# Designing a minibinder against a Burkholderiales SLT domain protein

A tryptophan sits at one end of a largely helical site on the target, a transglycosylase SLT domain-containing protein from Burkholderiales. The site also includes a tyrosine, a histidine, several aliphatic side chains and a few charged ones. The binder is a helical miniprotein of 63 residues.

Target sequence: MLEAVAIDLAQRASVAEVRSSPGAAAQPAWYRPVTAQCLVEEAGRQRLELVKLLAVMKAEGGRVGMFSRNTDGSYDIGPMQVNTIHLPELAKLFNRSAGEVARLMAYDGCFNVAVGAWLLRKRTNEADGDFWYGIGRYHSKTPVHSTRYILRVHSVMQDIVKKSLADDAKARTVTYAGAAAPEQQGQ

Starting binder: MSKSEEDEEIIEELLELLDFFIETGSGPLEKVARIVRDSDLSPEQQDKAIAIGRRRLRAFRAR

The predicted pose of the binder on its target:
Amino acid sequence: MLEAVAIDLAQRASVAEVRSSPGAAAQPAWYRPVTAQCLVEEAGRQRLELVKLLAVMKAEGGRVGMFSRNTDGSYDIGPMQVNTIHLPELAKLFNRSAGEVARLMAYDGCFNVAVGAWLLRKRTNEADGDFWYGIGRYHSKTPVHSTRYILRVHSVMQDIVKKSLADDAKARTVTYAGAAAPEQQGQ
Amino acid sequence: MSKSEEDEEIIEELLELLDFFIETGSGPLEKVARIVRDSDLSPEQQDKAIAIGRRRLRAFRAR
Repeated sequence: MLEAVAIDLAQRASVAEVRSSPGAAAQPAWYRPVTAQCLVEEAGRQRLELVKLLAVMKAEGGRVGMFSRNTDGSYDIGPMQVNTIHLPELAKLFNRSAGEVARLMAYDGCFNVAVGAWLLRKRTNEADGDFWYGIGRYHSKTPVHSTRYILRVHSVMQDIVKKSLADDAKARTVTYAGAAAPEQQGQ
Repeated sequence: MSKSEEDEEIIEELLELLDFFIETGSGPLEKVARIVRDSDLSPEQQDKAIAIGRRRLRAFRAR
């Protein structure tokens, strides 16, 4: 059901932003794109519905290689727009320097998704299992913005569901017509 | 956009979220109320949103 949407969103998160990064006239020596497979795997690892992970990634609008500067001087990094405030915790978790983690978050799309999914689970648990309330608290440093973020992610999720259902309806119609045509004597 | 127009949009979106909670889980009004309390709606508009949500939940259950 969500496979075509996941493939499309993974591709969009991986391609355009690498060319637009400041000082990135060429690709870094290494990078890994976001894939539908890693989105599925990381949603499963964190016991998140895939559609919720997709909705957050699309709502964030991030890309591999993307750094978005915040007014407090922090950055949001990569497909999931993971904030640099998390670097000390992540450095401990992965037993790496903050600089190494930041580079992985920027240029390894599936690492970035893994961190993003882990943060969503952490915020959900801090909200007593309430995913929607939890993501609002994750996003907002200002109390009034958490509700607007929740509504944005929910709207994006509804669009993803509608698109996935439309894609399934098209595939079913084409498959039925094709299957019926070859087996009828009119061949 | 005026504050009043923004408030109406937020309330309408909260009602869409309420419908989702009604369809998929328990405690739909409690979940929406928790979110409403963190919003930038005035206390009066928060109460209005919750009251509309309560009426909507009752109407759904009466079907």

All structures here are computed, so every effect on binding is a prediction rather than a measurement. Each variant is made from, and compared with, the best design so far, called the parent. Mutations are always in the binder.

## 1. p.Leu29Ile

Binder Leu29, in helix 2, has no consistent contact with the target. Is p.Leu29Ile predicted to be beneficial, detrimental or neutral?

Prediction: Strongly detrimental. The variant has no reliable modelled placement on the target. Interface contacts do not explain this, though isoleucine branches close to the backbone and may disturb the binder's own packing.

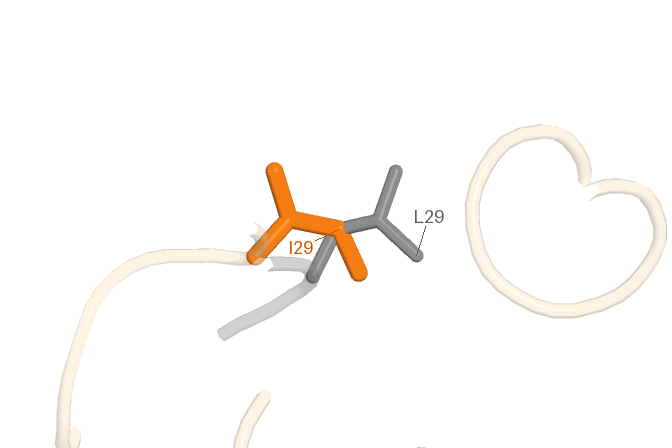
Close-up of p.Leu29Ile on the parent's pose, with the old side chain gray and the new one orange; target residues, blue in these views, are too distant to appear. The close-ups each come from a single predicted structure, whose polar contacts are dashed; the discussion ignores those that don't recur across predictions.

## 2. p.Asp40Asn

Binder Asp40, in the loop after helix 2, rests against target Val144 and forms a salt bridge with target Arg148. Should we expect a gain, a loss or no change in binding from p.Asp40Asn?

Prediction: A large loss, with no trustworthy bound pose. Asparagine is nearly the same shape as aspartate but neutral, which suggests that the charge facing Arg148 matters.

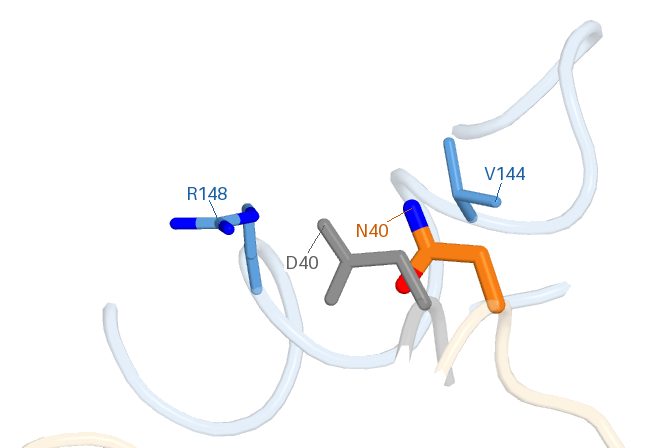
p.Asp40Asn on the parent's pose, with target Val144 and Arg148.

## 3. p.Asp38Trp

Binder Asp38, at the end of helix 2, lies against target Tyr133 and hydrogen-bonds to it. How does p.Asp38Trp affect the computed favourability of binding?

Prediction: It goes down sharply, and the binder's position becomes uncertain. A bulky indole is probably a poor substitute for a small hydrogen-bond acceptor here.

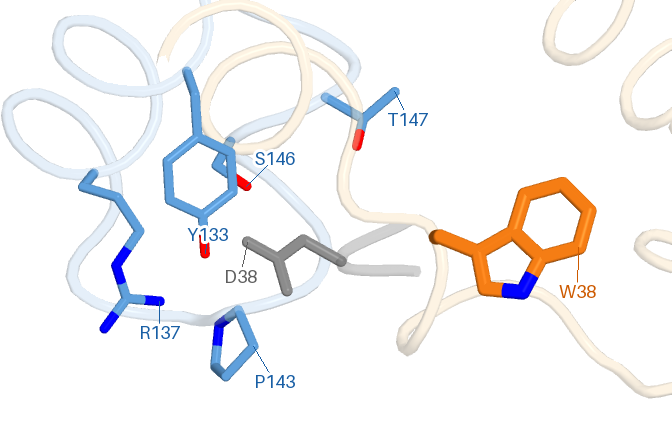
p.Asp38Trp on the parent's pose, with target Tyr133, Arg137, Pro143, Ser146 and Thr147.

## 4. p.Glu13Ile, p.Glu16Asp, p.Leu17Lys and p.Asp38Val

In binder helix 1, Glu13 contacts target Leu151, Glu16 grazes target His154, and Leu17 leans on that same histidine. Binder Asp38 hydrogen-bonds to target Tyr133. What's the predicted verdict on changing all four?

Prediction: Very unfavourable, with no convincing complex. Lys17 puts a charge where a greasy side chain sat, and Val38 cannot make the side-chain hydrogen bond. Either could hurt, but the mutations cannot be judged separately.

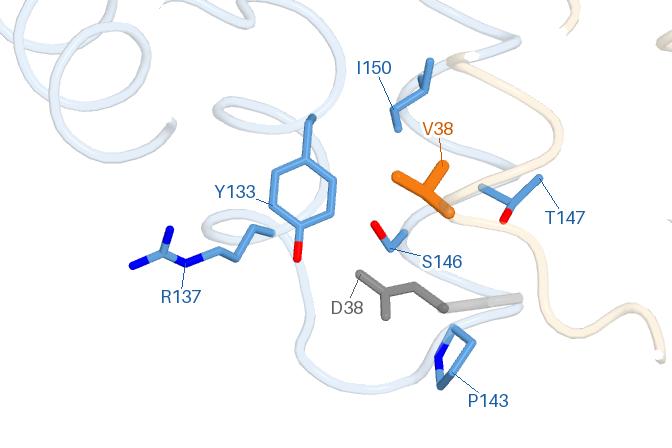
p.Asp38Val, with target Tyr133, Arg137, Pro143, Ser146, Thr147 and Ile150.

## 5. p.Glu16Pro

Binder Glu16 lies within helix 1 and only brushes target His154. Is p.Glu16Pro modelled as affinity-enhancing, affinity-reducing or affinity-neutral?

Prediction: Strongly affinity-reducing, leaving no dependable pose. Proline lacks the backbone hydrogen that a helix needs, so it likely distorts the helix that presents binder Leu17, Phe20 and Phe21 to the target.

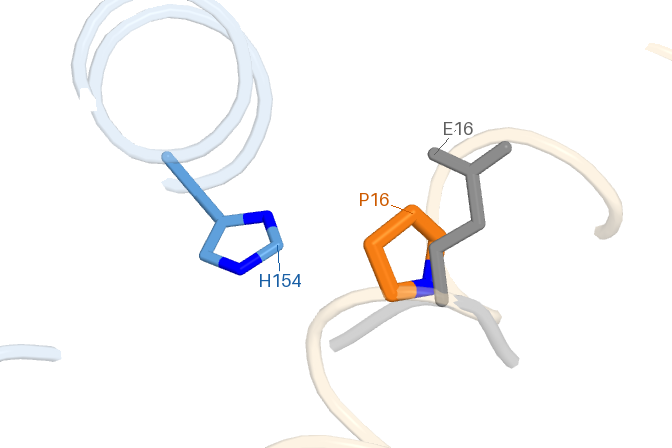
p.Glu16Pro on the parent's pose, with target His154.

## 6. p.Glu6Asp, p.Ile10Val, p.Leu17Val and p.Asp40Tyr

Binder Glu6 and Asp40 both pair with target Arg148, and Asp40 also touches target Val144. Binder Ile10 skims target Arg148 and Leu151, while Leu17 meets target His154. These mutations are expected to impair recognition of the target: true or false?

Prediction: True, and severely, with no clear docking. Three helix 1 side chains get shorter and position 40 loses its charge. That last change echoes p.Asp40Asn, although the others may contribute.

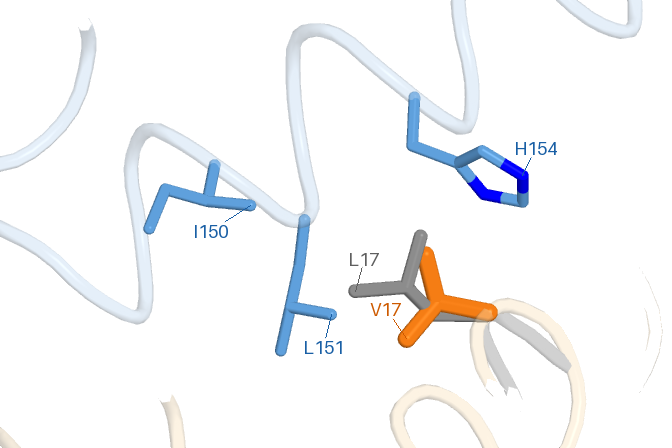
p.Leu17Val on the parent's pose, with target Ile150, Leu151 and His154.

## 7. p.Asp38Arg

Binder Asp38 is the hydrogen-bond partner of target Tyr133. Which predicted label fits p.Asp38Arg: beneficial, detrimental or neutral?

Prediction: Highly detrimental. No credible bound arrangement emerges. The mutation brings a long, positive side chain near target Arg137, and together with the tryptophan result it suggests that this spot prefers a small acid.

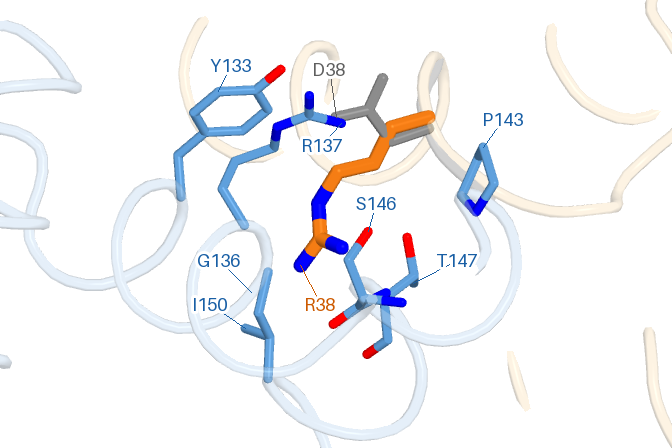
p.Asp38Arg on the parent's pose, with nearby target residues including Tyr133, Arg137 and Pro143.

## 8. p.Asp40Trp

Binder Asp40 touches target Val144 and pairs with target Arg148. For modelled binding, is p.Asp40Trp a gain, a loss or neutral?

Prediction: A heavy loss, without a settled pose. Tryptophan offers more surface, but that apparently cannot make up for the missing carboxylate.

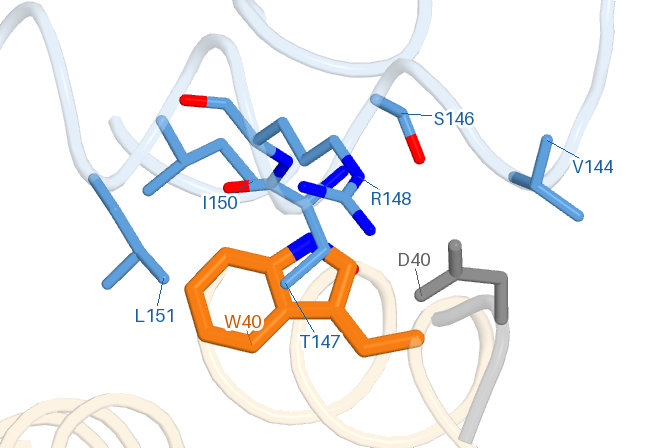
p.Asp40Trp on the parent's pose, with nearby target residues including Val144, Thr147, Arg148 and Leu151.

## 9. p.Ile10Met

Binder Ile10, in helix 1, only just reaches target Arg148 and Leu151. What does p.Ile10Met do to the predicted favourability of binding?

Prediction: It goes up, and this variant becomes the parent. Met10 packs against Arg148, probably because its longer, flexible chain can lie along the arginine. Elsewhere, binder Asp38 gains contact with target Pro143 and a backbone-to-backbone hydrogen bond with target Val144.

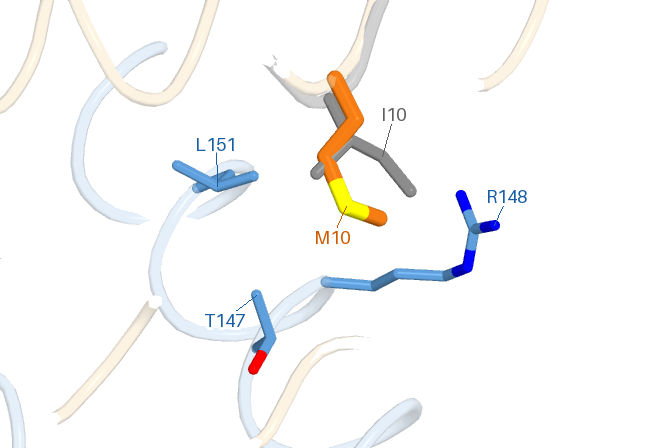
p.Ile10Met, with target Thr147, Arg148 and Leu151.

## 10. p.Phe20Tyr

Binder Phe20, in helix 1, nestles against target Trp132, His154 and Met157. What verdict should we expect on p.Phe20Tyr?

Prediction: Very unfavourable, and the complex cannot be modelled with confidence. Only a hydroxyl is added. It may be awkward to accommodate in this particular parent, but no contacts are available to show why.

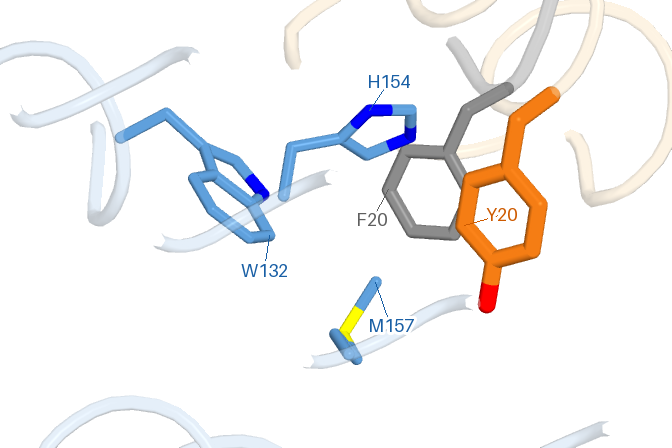
p.Phe20Tyr on the parent's pose, with target Trp132, His154 and Met157.

## 11. p.Val32Phe

Binder Val32, in helix 2, makes no lasting contact with the target. Does p.Val32Phe enhance predicted affinity, reduce it or leave it alone?

Prediction: It is affinity-enhancing, and Phe32 joins Met10 in the parent. The new ring has no regular target contact either, so the interface does not explain the gain. It may improve packing within the binder.

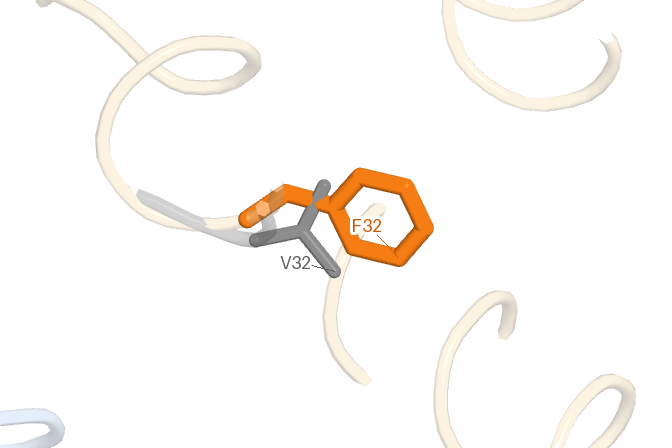
p.Val32Phe, with no target residue near enough to be drawn.

## 12. p.Ser39Tyr

Binder Ser39, in the loop after helix 2, sits against target Thr147 and hydrogen-bonds to it through its backbone. Is it true that p.Ser39Tyr would impair modelled recognition?

Prediction: True, and badly. The binder finds no reliable position. A backbone hydrogen bond requires a close approach, which a large ring probably obstructs.

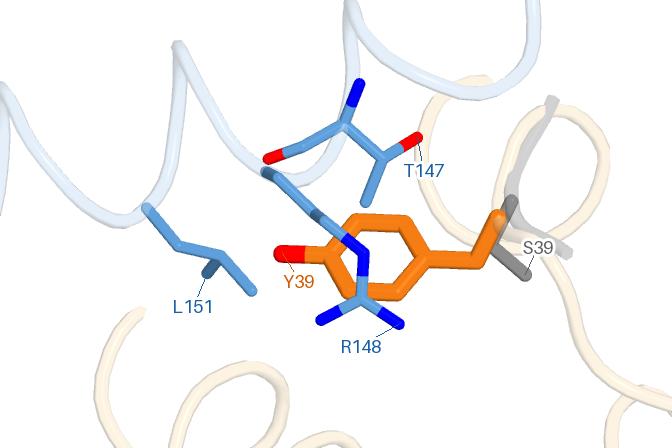
p.Ser39Tyr on the parent's pose, with target Thr147, Arg148 and Leu151.

## 13. p.Glu16Lys, p.Phe20Trp, p.Lys31Asn and p.Arg34Gln

Binder Glu16 grazes target His154, and Phe20 contacts target Trp132, His154 and Met157. In binder helix 2, Lys31 touches target Asp130, while Arg34 forms a salt bridge with Asp130, hydrogen-bonds to the backbone of target Ala127 and rests on target Tyr133. Is this set predicted to be beneficial, detrimental or neutral?

Prediction: Strongly detrimental. Trp20 keeps the same partners, Lys16 brushes His154 and target Gln158, and Asn31 hydrogen-bonds to Asp130 and touches Tyr133. Gln34, however, retains only the Tyr133 contact. Binder Leu17 and Ile35 gain packing, but Met10 leaves target Arg148 and Asp38 loses its hydrogen bond to Tyr133. Removing the positive charges beside Asp130 is a plausible cause, though it is not isolated.

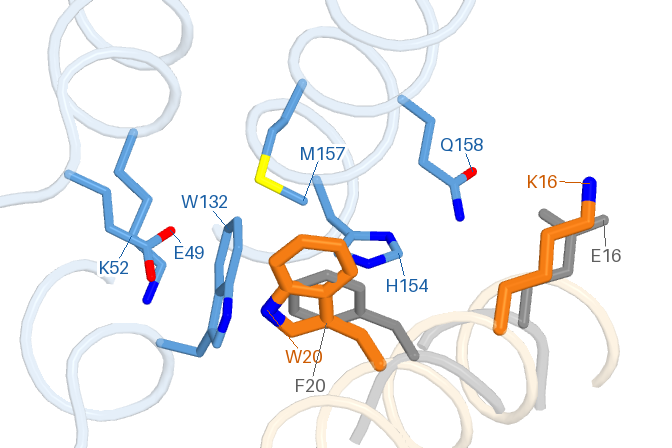
p.Phe20Trp and p.Glu16Lys, with nearby target residues including Trp132, His154, Met157 and Gln158.

## 14. p.Met10Leu, p.Glu13Leu, p.Glu16Gln and p.Asp38Asn

Binder Met10, Glu13 and Glu16 meet target Arg148, Leu151 and, faintly, His154, respectively. In this parent, binder Asp38 has a salt bridge with target Arg137 as well as its hydrogen bond to target Tyr133. Do the four mutations give a computed gain, loss or neither?

Prediction: A large loss, and the binder shifts. Leu10 now meets target Pro143 and Val144, Leu13 meets Arg148 and Leu151, and Gln16 meets Leu151. Asn38 keeps the hydrogen bond but not the salt bridge. Binder Glu9 picks up Arg148, while binder Leu14 and Leu17 lose Leu151 and His154, respectively. The new contacts seem not to repay the old ones, but no single mutation can be blamed.

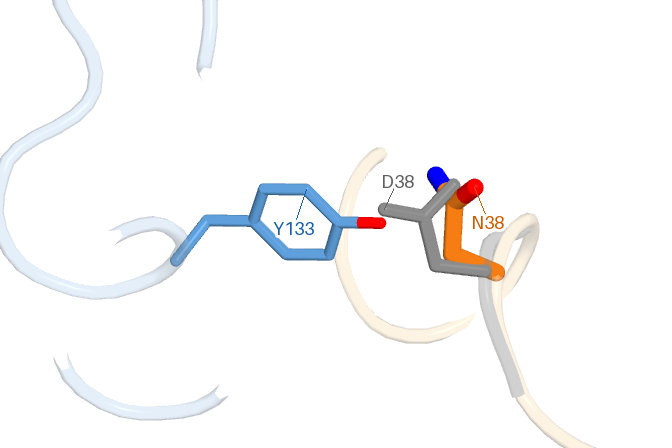
p.Asp38Asn, with the parent laid onto the new pose and target Tyr133 drawn.

## 15. p.Leu17Ile

Binder Leu17 packs against target Leu151 and His154 in this parent. How does the expected favourability of binding respond to p.Leu17Ile?

Prediction: It drops steeply. Ile17 keeps both partners and adds target Ile150, yet binder Ile35 loses its packing against target Thr147. The different branching may subtly alter how the helices sit. Touching more residues does not guarantee a better fit.

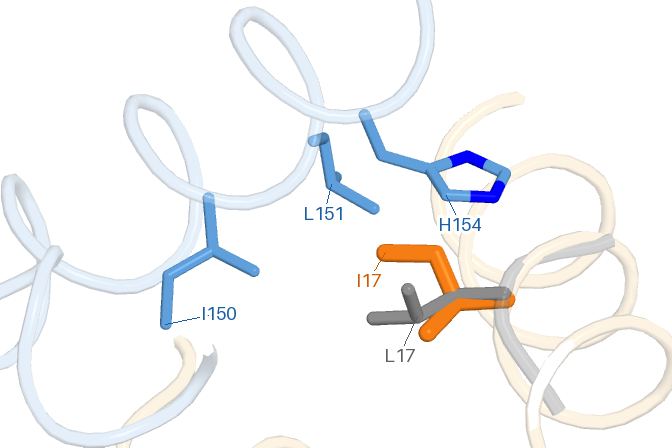
p.Leu17Ile, with target Ile150, Leu151 and His154.

## 16. p.Glu16Lys, p.Phe20Tyr, p.Gly25Glu and p.Phe60Tyr

Binder Glu16 grazes target His154, and Phe20 lies against target Trp132, His154 and Met157. Binder Gly25, in a loop, and Phe60, in helix 3, have no persistent target contact. What's the modelled verdict on this combination?

Prediction: Favourable. Binding is expected to improve, and all four mutations pass into the parent. Tyr20 keeps phenylalanine's partners, Lys16 lightly touches His154 and target Gln158, Glu25 skims Trp132, and Tyr60 stays off the interface.

These small contact changes do not explain the gain, and no one mutation can take credit. p.Phe20Tyr fared poorly alone, before Phe32 was present, so its effect appears to depend on the surrounding sequence.

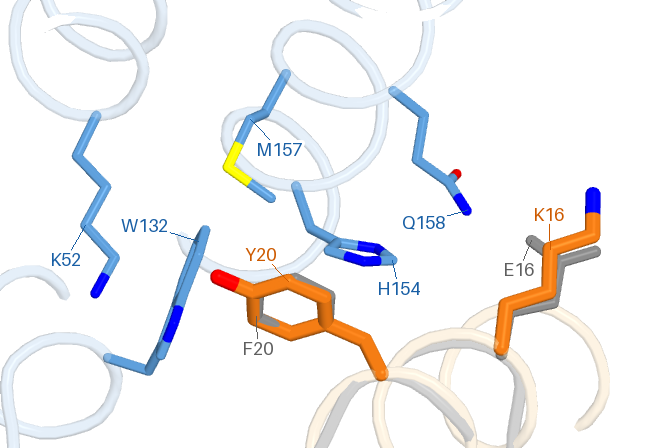
p.Phe20Tyr and p.Glu16Lys, with target Lys52, Trp132, His154, Met157 and Gln158.

## 17. p.Asp40Ile

Binder Asp40 still contacts target Val144 and pairs with target Arg148. In predicted terms, is p.Asp40Ile affinity-enhancing, affinity-reducing or affinity-neutral?

Prediction: Greatly affinity-reducing, with no well-defined pose. Isoleucine might seem a good neighbour for valine, but like asparagine, tyrosine and tryptophan it lacks the negative charge that this position appears to need.

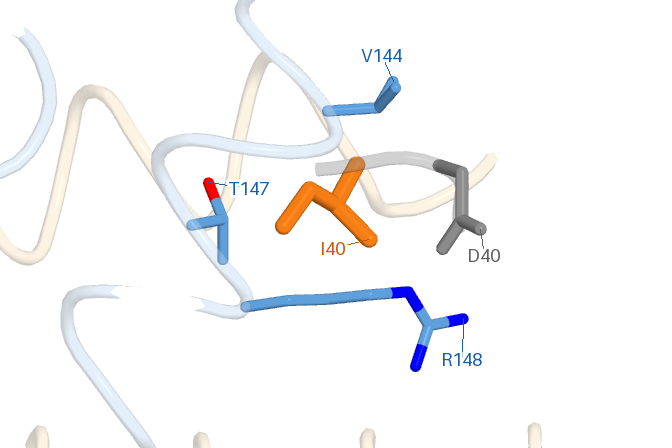
p.Asp40Ile on the parent's pose, with target Val144, Thr147 and Arg148.

## 18. p.Leu14Ile, p.Lys16His, p.Tyr20Trp and p.Ile35Tyr

Binder Leu14 contacts target Leu151, Lys16 brushes target His154 and Gln158, and Tyr20 meets target Trp132, His154 and Met157. Binder Ile35, in helix 2, packs against target Thr147 and Ile150, and its backbone hydrogen-bonds to Thr147. The set would be expected to impair recognition: true or false?

Prediction: True, by a wide margin, and no convincing complex forms in the model. Larger rings at positions 20 and 35 may crowd the interface, although the mutations at 14 and 16 could share the blame.

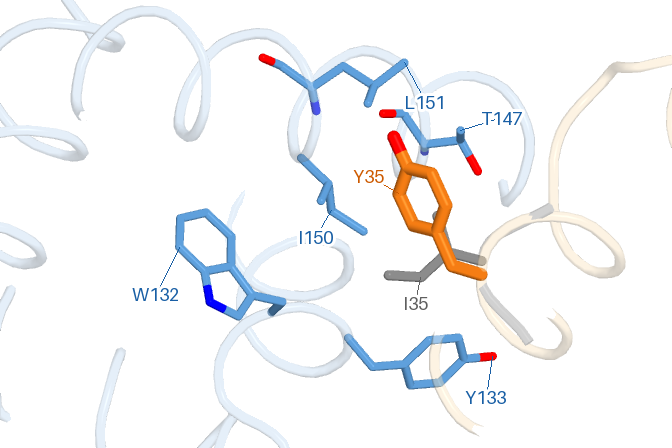
p.Ile35Tyr on the parent's pose, with target Trp132, Tyr133, Thr147, Ile150 and Leu151.

## The resulting design

The best design is variant 16, which carries p.Ile10Met, p.Glu16Lys, p.Phe20Tyr, p.Gly25Glu, p.Val32Phe and p.Phe60Tyr. It is predicted to be far better than the starting binder, and its interface is modelled with confidence.

Final binder: MSKSEEDEEMIEELLKLLDYFIETESGPLEKFARIVRDSDLSPEQQDKAIAIGRRRLRAYRAR

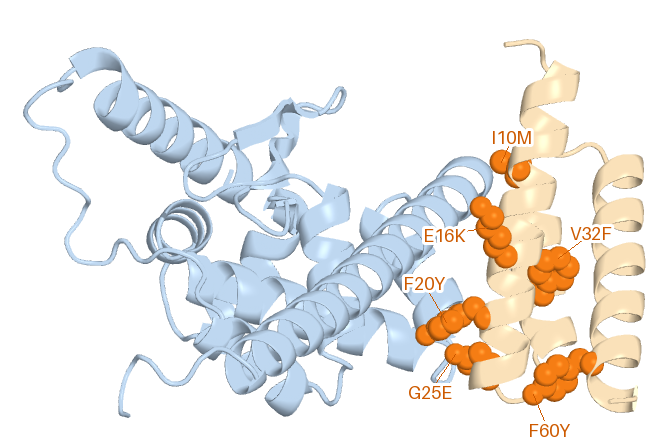
The final complex, with the target pale blue, the binder pale orange and the side chains that differ from the start as orange spheres.

## What does this target want?

Along binder helix 1, the predictions favour a mostly hydrophobic face: methionine at 10 against target Arg148, leucines at 14 and 17 on target Leu151 and His154, and aromatic rings at 20 and 21 beside target Trp132. Position 20 takes phenylalanine or, depending on context, tyrosine. Tryptophan there appears only in poorer combinations.

In binder helix 2 and the following loop, they favour matched charges and a close fit. Asp38 faces target Tyr133 and Arg137, and Asp40 pairs with target Arg148. Lys31 and Arg34 complement target Asp130, though they are only tested alongside other changes. Ile35 and a small Ser39 hold the backbone against target Thr147. Away from the interface, phenylalanine is favoured at 32.

The predictions argue against removing the acid at 38 or 40, adding bulk at 39, placing proline within helix 1, and swapping leucine for isoleucine at 17 or 29.